The target is the high mobility group protein dsp1 from Anaeramoeba ignava, possibly a single domain of it. The site is a largely helical surface where exposed isoleucines lie among acidic and other polar side chains.

Target sequence: MSSSSNQKNLQKPKRPLSAFLIFCRENRETIKQQNPNMKMSELTKQLAEIWKSLTDEEKQIYQDQAQQLKNEYEIALRDYENQNN

The starting binder is an antibody Fv: VH: DVQLQESGPSLVKPSQTLSLTCSVTGDSVSNGRWSWIRKFPGNRLEYMGYVVSSDITIYNPSLKSRISITRDTSKNQYYLDLNSVTTEDTATYYCANSGGEYWGQGTLVTVSA VL: DIVLTQSPATLSVTPGNSVSLSCRASQSVSKGLHWYQQKSHESPRLLIKYASKRVSGIPSRFRGRGRGTRFRLSINSVETEDFGMYFCQQSKRLPFTFGGGTKLEIK

The predicted pose of the binder on its target:
């Protein structure tokens, strides 16, 4: 006889980081070190300009990571939703 | 076909500024990213930094405020300035495109009194 | 900084034999790892980009593999023109860094 009394509550998964946000997370400290007193808004602008300068091939390693996170998110979201049925 | 060529002095005295030029043909320095790399005696390579089309520069923190990379799009050239050199800056200096498929031939710079 | 450790430092081989060169990263670089060859009195030559993508014009005896922190460059049937230095380089996190190199020399 199957038992379904296990009542672990899954939390709703958080949305995955985009390729650009993964790039920012990985490189923010190096850019900040060039001007430690830089405002956060200027730091974000510089990261965006560097990202814009990347070729499609250079962006691909971040896009692959973002796709992996998205795949994991979709599995976790489906599991979360299934527990609520 | 893209070609890069370094030029500048081969001997620099300590405390002076090392200044090099990279001349580019077959591509425009107004686009993309353009890099300086150096190879020390003993085969250690160091990525010094690069400049992008918006004139944002990225420098290796090991060089702190000593390094400046600039470009002149009218001459299709970009430049390395390294301030306050010591004998430890003796190296072969290369310019290269960001993908690393095209390099200059390299120029040996000796820092000696 | 991401440290890239190459081994062995020197690899002696008779032409015709195959070799494998190792590059280990101090933290994951995903597939952002590239291989260069540098012969005496020449500039570095890009062989493999993004762990496994052979650059146009590079002989098929050169093959790269790996991801994350462990990477290898294989050379099947080493030829006399293959002797020289081999460097790995990562482009995942600034500042970009190089490994210390492996010297491939004739046995």
């Amino acid at each position: 006889m199957s038992s379904s009394s296990n009542q672990k509550n899954l939390q709703k998964p958080k949305r995955p980081l985009s390729a650009f946000l993964i790039f920012c997370r990985e490189n923010r400290e190096t850019i900040k070190q060039q001007n430690p007193n830089m405002k956060m808004s200027e730091l974000t602008k510089q990261l965006a300009e560097i990202w814009k300068s990347l070729t499609d091939e250079e962006k691909q390693i971040y896009q692959d990571q973002a796709q992996q996170l998205k795949n994991e998110y979709e599995i976790a979201l489906r599991d979360y939703e299934n527990q609520n049925n | 076909d893209v070609q890069l060529q370094e030029s500048g002095p081969s001997l620099v005295k300590p405390s002076q500024t090392l200044s090099l030029t990279c001349s580019v043909t077959g591509d425009s320095v107004s686009n993309g990213r353009w890099s300086w790399i150096r190879k020390f005696p003993g085969n250690r390579l160091e990525y010094m930094g690069y400049v992008v089309s918006s004139d944002i520069t990225i420098y290796n923190p090991s060089l702190k405020s000593r390094i400046s990379i600039t470009r002149d799009t009218s001459k299709n050239q970009y430049y390395l300035d390294l301030n306050s050199v010591t004998t430890e800056d003796t190296a072969t200096y290369y310019c290269a495109n960001s993908g690393g498929e095209y390099w200059g031939q390299g120029t040996l710079v000796t820092v000696s009194a | 900084d991401i440290v890239l450790t190459q081994s062995p430092a020197t690899l002696s081989v008779t032409p015709g034999n195959s070799v494998s060169l190792s590059c280990r990263a101090s933290q994951s670089v995903s597939k952002g790892l590239h291989w260069y060859q540098q012969k005496s009195h020449e500039s570095p030559r890009l062989l493999i980009k993004y762990a496994s993508k052979r650059v146009s014009g590079i002989p098929s005896r050169f093959r790269g593999r790996g991801r994350g922190t462990r990477f290898r460059l294989s050379i099947n049937s080493v030829e006399t023109e293959d002797f020289g230095m081999y460097f790995c380089q990562q482009s995942k996190r600034l500042p970009f860094t190089f490994g210390g190199g492996t010297k491939l020399e004739i046995k």

Heavy- and light-chain residues carry the prefixes H: and L:, and target residues have none. Numbering is sequential along each chain. All complexes here are models, and every binding outcome is a prediction drawn from them rather than a measurement.

At the start, CDR-H2 covers I31, Q34 and the stretch from Q46 to S53. CDR-L3 reaches E26, N27, T30, I61, Y62 and Q65, while L:Y50 lies across E57, E58 and I61. Salt bridges link H:R33 to E58, L:K49 and L:K53 to E57, and L:K92 and L:R93 to E26. This design is the first lead, and each mutant is made from and compared with the current lead.

## Mutant 1

With H:V52F + L:K31R, predicted binding is improved. In CDR-H2, the valine rests against S53, whereas the larger phenylalanine reaches I50, a natural partner for a nonpolar ring. In CDR-L1, the lysine only grazes I61, and the arginine grazes D64 as well. L:K92 settles against E26 but loses its side-chain contacts with Y62 and Q65, and H:R33 leaves S53. The ring on I50 is a plausible source of the gain, though the substitutions are not separated here. Both are carried forward.

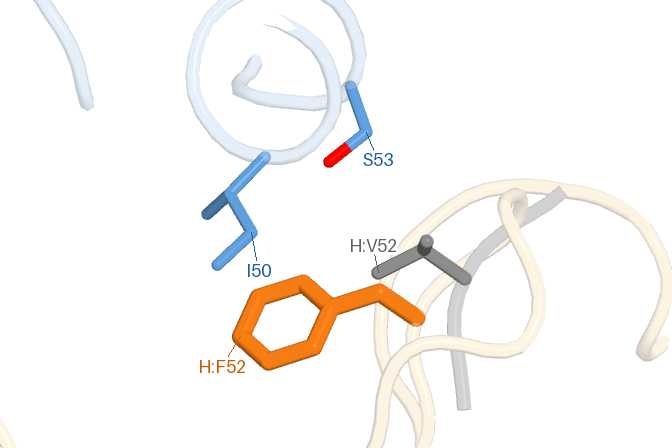
H:V52F is shown with the old side chain in gray, the new one in orange, and target residues I50 and S53 in blue. Each close-up shows one of several predicted models, with close polar atoms joined by dashes; the text counts only contacts that most of the models share.

## Mutant 2

H:I58L + L:R93G ranks worse, and the lead stands. H:I58 in CDR-H2 spans I31 and I50, while leucine keeps I31 and trades I50 for Q34. Glycine in CDR-L3 gives up the arginine's packing and salt bridge with E26 and merely brushes N27. H:T57 and H:Y59 also lose contacts with Q34, and new contacts from H:F52 to S53 and L:L94 to F23 do not compensate. Either substitution could account for the decline.

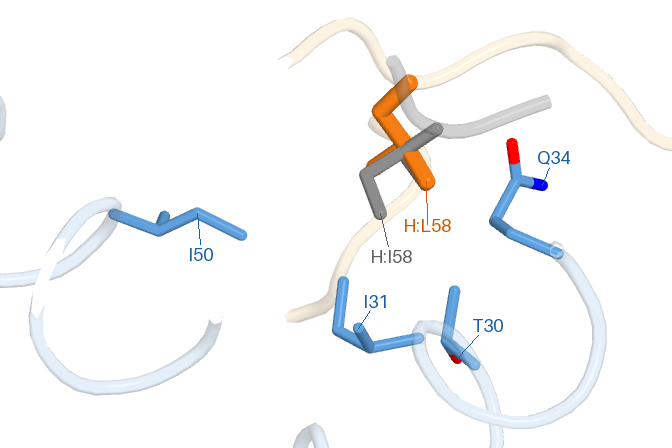
H:I58L is shown with T30, I31, Q34 and I50.

## Mutant 3

H:G99N leaves predicted binding essentially unchanged and is not kept. The CDR-H3 glycine makes no consistent contact with the target, and asparagine only skims E58. The position appears too peripheral for a small polar side chain to matter.

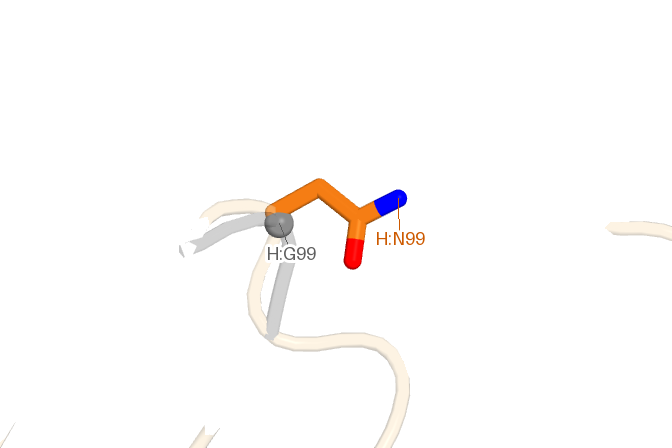
H:G99N is shown with no target residue close enough to draw.

## Mutant 4

H:I56L is expected to be a much weaker binder and is dropped. This CDR-H2 isoleucine lies along Q46, E49 and I50. Leucine keeps Q46 and I50 but loses E49, while H:T57 loses its backbone hydrogen bond to Q34 and H:Y59 its packing there. Since the side chains are equally large and similarly nonpolar, shape is the likely issue: branching next to the backbone may help seat the loop.

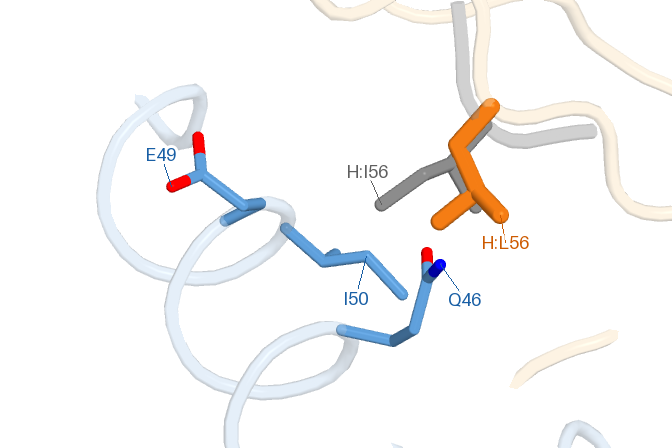
H:I56L is shown with Q46, E49 and I50.

## Mutant 5

For H:I58N, the predicted effect is strongly negative, so the lead is retained. The isoleucine sits between I31 and I50, and with asparagine the model cannot place the binder reliably. There are no new contacts to interpret, but an amide would be a poor match for these hydrocarbon neighbors.

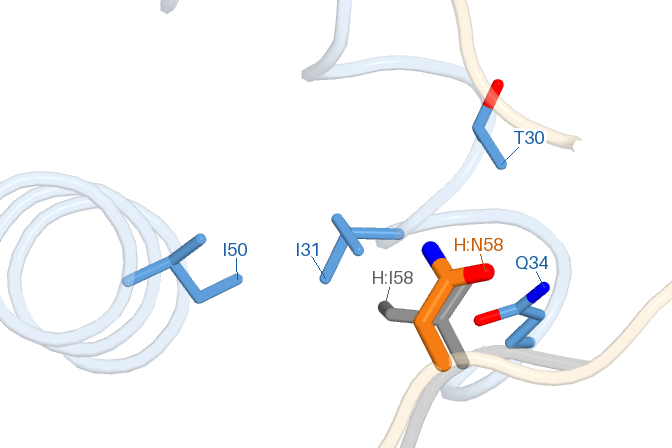
H:I58N is shown with T30, I31, Q34 and I50.

## Mutant 6

H:T57I ranks better and becomes the current lead. The CDR-H2 threonine makes a backbone hydrogen bond to Q34, whereas isoleucine only brushes that residue, so direct contact does not explain the gain. Elsewhere, framework residue H:P61 comes to rest on T30 and Q33, and L:K92 recovers its hydrogen bond to Q65. The benefit is probably indirect, through a small adjustment in how the loop sits.

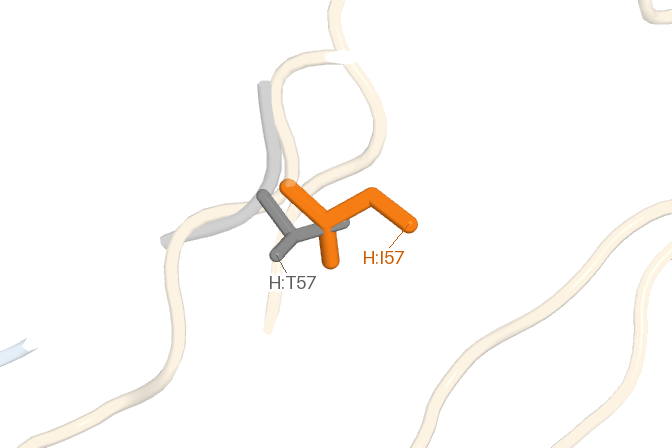
H:T57I is shown with no target residue near enough to include.

## Mutant 7

Predicted binding is sharply reduced by H:F52H, which is discarded. Histidine lies against S53 instead of I50. Its ring is smaller and more polar than phenylalanine's, which suggests that aromatic character alone is not enough to hold the I50 contact.

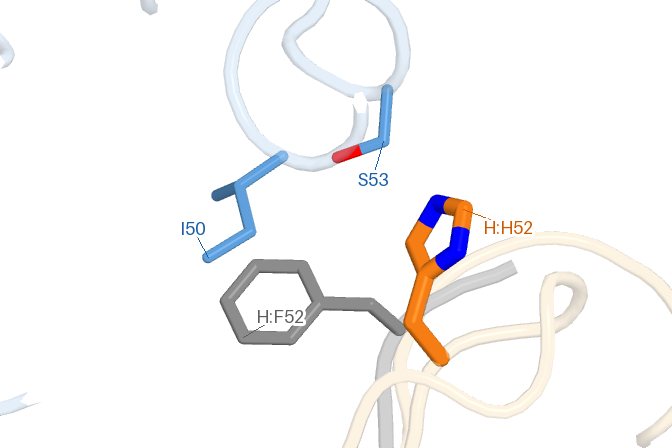
H:F52H is shown with I50 and S53.

## Mutant 8

H:I56N + L:Y50R is expected to be a weaker binder, and neither substitution is kept. Asparagine loses I50 and only grazes Q46 and E49. In CDR-L2, arginine preserves the tyrosine's contacts with E57 and I61, reaches Q60 and forms a salt bridge with E57. However, L:K49 loses its own bridge to E57, so one ion pair simply replaces another. H:P61 also leaves T30 and Q33. Lost heavy-chain packing may explain the result, but the effects cannot be separated.

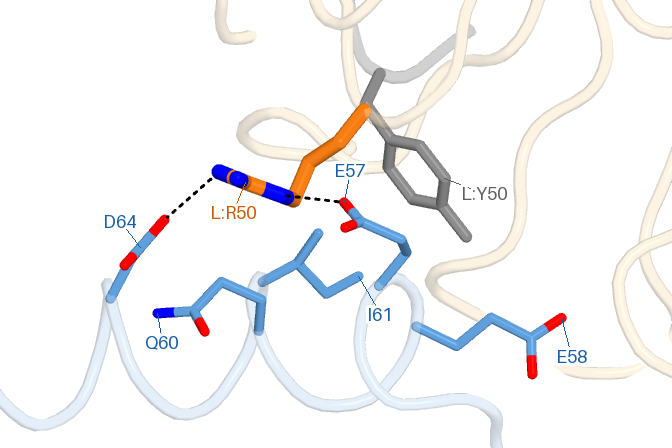
L:Y50R is shown with E57, E58, Q60, I61 and D64.

## Mutant 9

H:F52N ranks worse, leaving the lead in place. Asparagine sits against S53 and hydrogen bonds to it, but abandons I50. The new bond may explain why the penalty is milder than with histidine, yet it does not appear to replace the phenyl ring's packing.

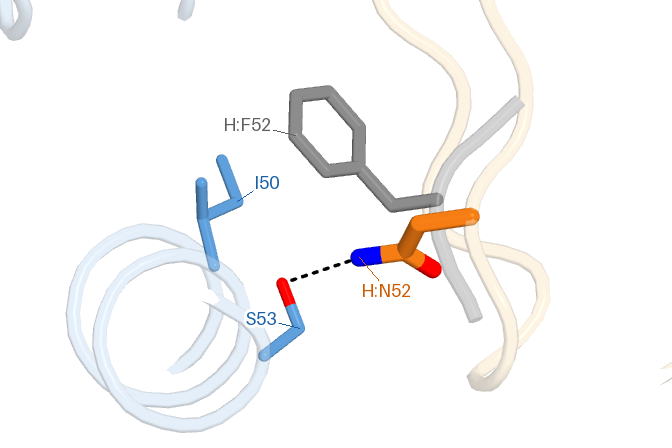
H:F52N is shown with I50 and S53.

## Mutant 10

The predicted effect of L:K53R is about neutral, and the lysine stays. Either residue at this CDR-L2 position forms a salt bridge with E57. Positive charge seems to be sufficient, with no evident advantage from the larger guanidinium group.

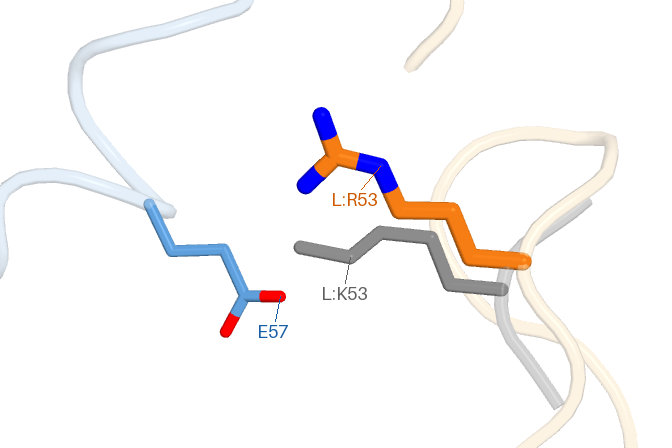
L:K53R is shown with E57.

## Mutant 11

L:R31E + L:R93K ranks far worse and is set aside. In the current lead, L:R31 forms a salt bridge with D64, and glutamate instead puts a negative charge beside that aspartate. L:R93 lies against E26, pairs with its carboxylate and hydrogen bonds to its backbone, whereas lysine makes only glancing contact with E26 and N27. The bridge from L:K53 to E57 also disappears. Charge repulsion and the loss of arginine's broad bonding surface could each contribute.

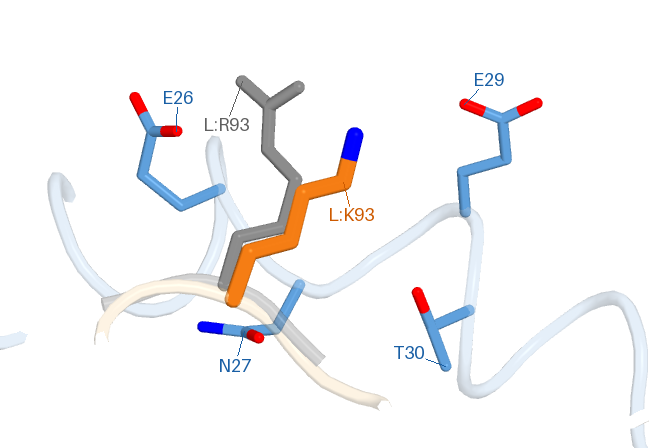
L:R93K is shown with E26, N27, E29 and T30.

## Mutant 12

With L:G32L, predicted binding is greatly reduced, and the lead is unchanged. This CDR-L1 glycine lies just within reach of I61. The leucine mutant yields no dependable binding arrangement. A nonpolar side chain might seem suited to I61, but there may be too little room for one.

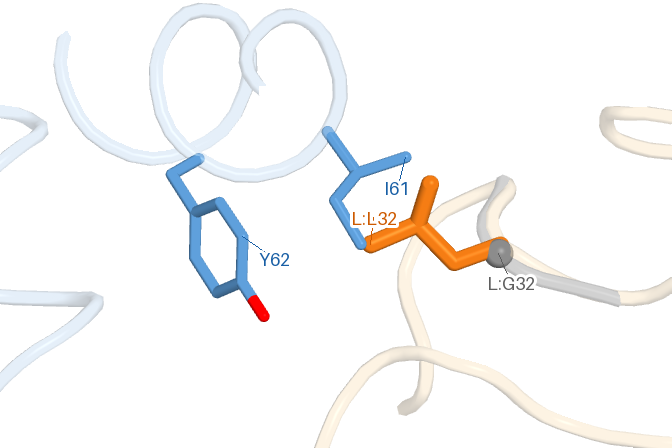
L:G32L, overlaid on the earlier design's pose, is shown with I61 and Y62.

## Mutant 13

H:F52L has a strongly negative predicted effect and is not adopted. Leucine touches both I50 and S53, but H:I56 loses I50 and H:P61 loses T30 and Q33. Reaching I50 with a nonpolar group is apparently not enough, since leucine fares worse even than asparagine. Taken together, the variants here suggest that the flat phenyl ring covers I50 in a way that also accommodates its neighbors.

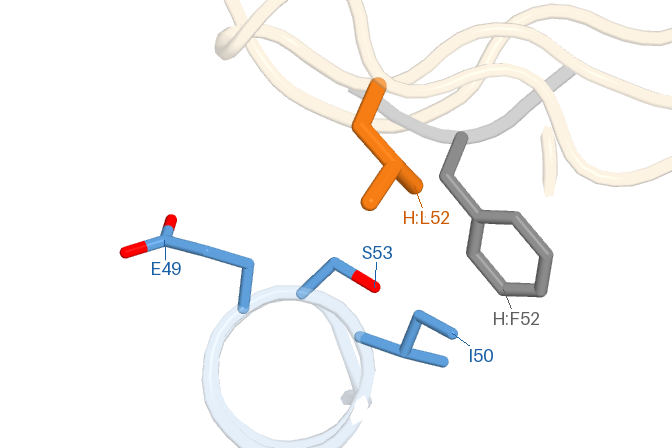
H:F52L is shown with E49, I50 and S53.

## Mutant 14

H:I58N + L:Y50K is expected to be a far weaker binder, so the lead holds. Where isoleucine engages I31, Q34 and I50, asparagine only skims I31 and Q34. Lysine gives up the tyrosine's packing against E57 and I61 for faint contact with E57 and Q60. The binder moves on the target, with H:Y59 losing its packing against Q34 and H:P61 leaving T30 and Q33. H:I58N is heavily penalized alone in mutant 5, so the lysine's share is unclear.

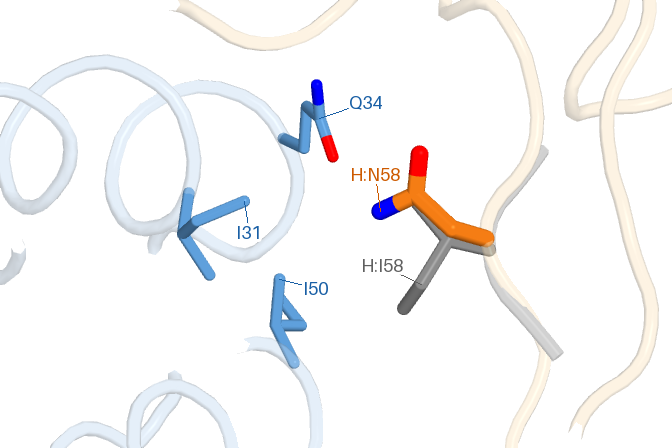
H:I58N is shown with I31, Q34 and I50, with the old binder overlaid on the new pose.

## Mutant 15

L:K92F improves predicted binding and becomes the current lead. In CDR-L3, phenylalanine keeps the lysine's packing against E26, I61 and Y62, along with the backbone hydrogen bond to Y62. It gives up the salt bridge with E26 and the hydrogen bond to Q65, and L:R93 loses its bond to the E26 backbone. In exchange, L:Q27 hydrogen bonds to E26, while L:S30 rests on I61 and bonds to its backbone. The ring probably suits the nonpolar surface of I61 and Y62 better than lysine does, with CDR-L1 supplying replacement polar contacts.

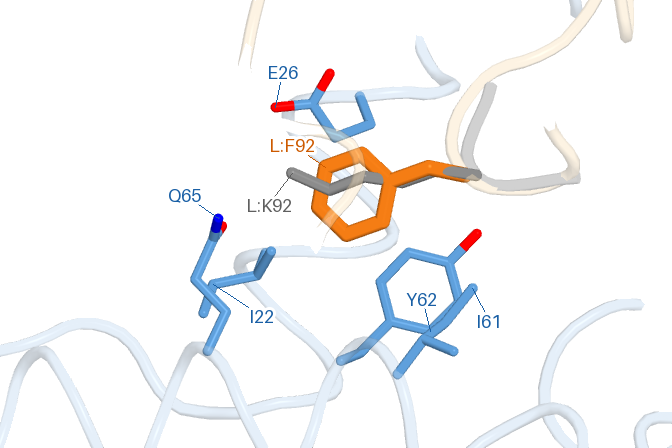
L:K92F is shown with I22, E26, I61, Y62 and Q65.

## Mutant 16

L:G32F ranks much worse and is not carried forward. Unlike the glycine, which just grazes I61, phenylalanine presses against I61 and Y62. The hydrogen bonds from L:Q27 to E26 and from L:S30 to I61 are lost, as is the contact of H:P61 with T30. New bonds from H:K64 and L:R93 to the backbones of Q33 and E26, respectively, do not make up for this. As with leucine, bulk here probably crowds a close approach that glycine allows.

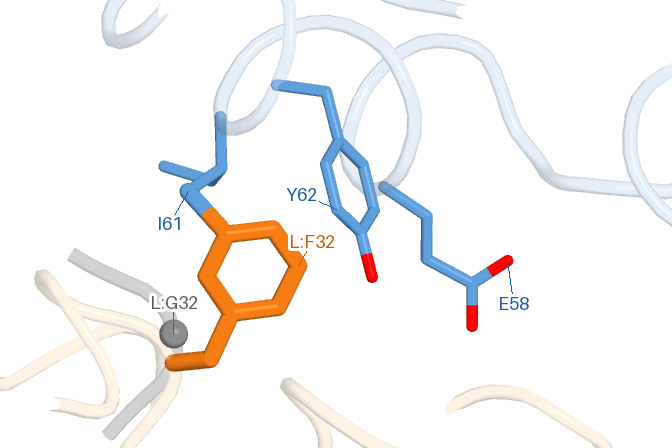
L:G32F is shown with E58, I61 and Y62.

## Mutant 17

After L:S28G, predicted binding is about the same, and the lead keeps its serine. This CDR-L1 residue only brushes Q65, and glycine makes no lasting contact. The hydroxyl side chain seems to contribute little.

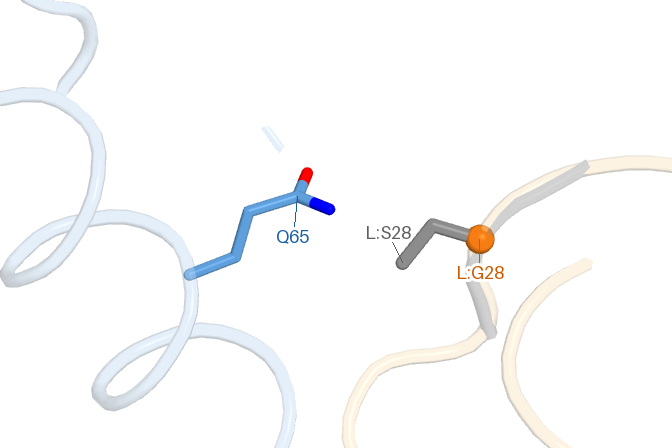
L:S28G is shown with Q65.

## The resulting design

The best design is mutant 15, which carries H:V52F + H:T57I + L:K31R + L:K92F. It ranks far better than the starting Fv, and its interface is modeled with confidence.

Its sequence: VH: DVQLQESGPSLVKPSQTLSLTCSVTGDSVSNGRWSWIRKFPGNRLEYMGYVFSSDIIIYNPSLKSRISITRDTSKNQYYLDLNSVTTEDTATYYCANSGGEYWGQGTLVTVSA VL: DIVLTQSPATLSVTPGNSVSLSCRASQSVSRGLHWYQQKSHESPRLLIKYASKRVSGIPSRFRGRGRGTRFRLSINSVETEDFGMYFCQQSFRLPFTFGGGTKLEIK

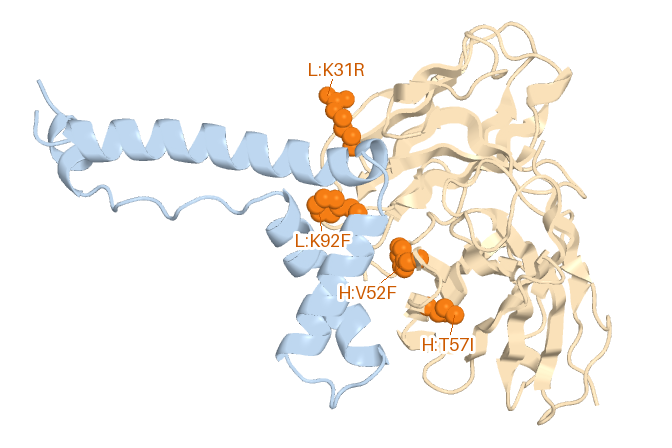
The whole final complex is shown with the target in pale blue, the binder in pale orange, and side chains that differ from the start as orange spheres.

## What this target wants

The predictions favor closely fitted nonpolar side chains over I31 and I50: phenylalanine at H:52 and isoleucines at H:56 and H:58. Isoleucine at H:57 appears to help indirectly, with H:P61 settling on T30 and Q33. Over I61 and Y62, they favor phenylalanine at L:92 and glycine at L:32. L:Y50 covers E57 and I61, and L:L94 holds N27 and T30, although neither is varied alone.

The acidic residues are met by positive charges: H:R33 at E58, L:K49 and L:K53 at E57, and L:R93 at E26. Lysine and arginine serve equally at L:53. Arginine is the safer choice at L:93, though its replacements appear only in double mutants. The substitutions at H:99 and L:28 make little predicted difference.

The predictions argue against polar residues in the CDR-H2 packing positions, leucine as a stand-in at H:52 or H:56, bulk at L:32, and probably a negative charge near D64. A new hydrogen bond, salt bridge or nonpolar contact is not favored when it comes at the cost of the surrounding fit.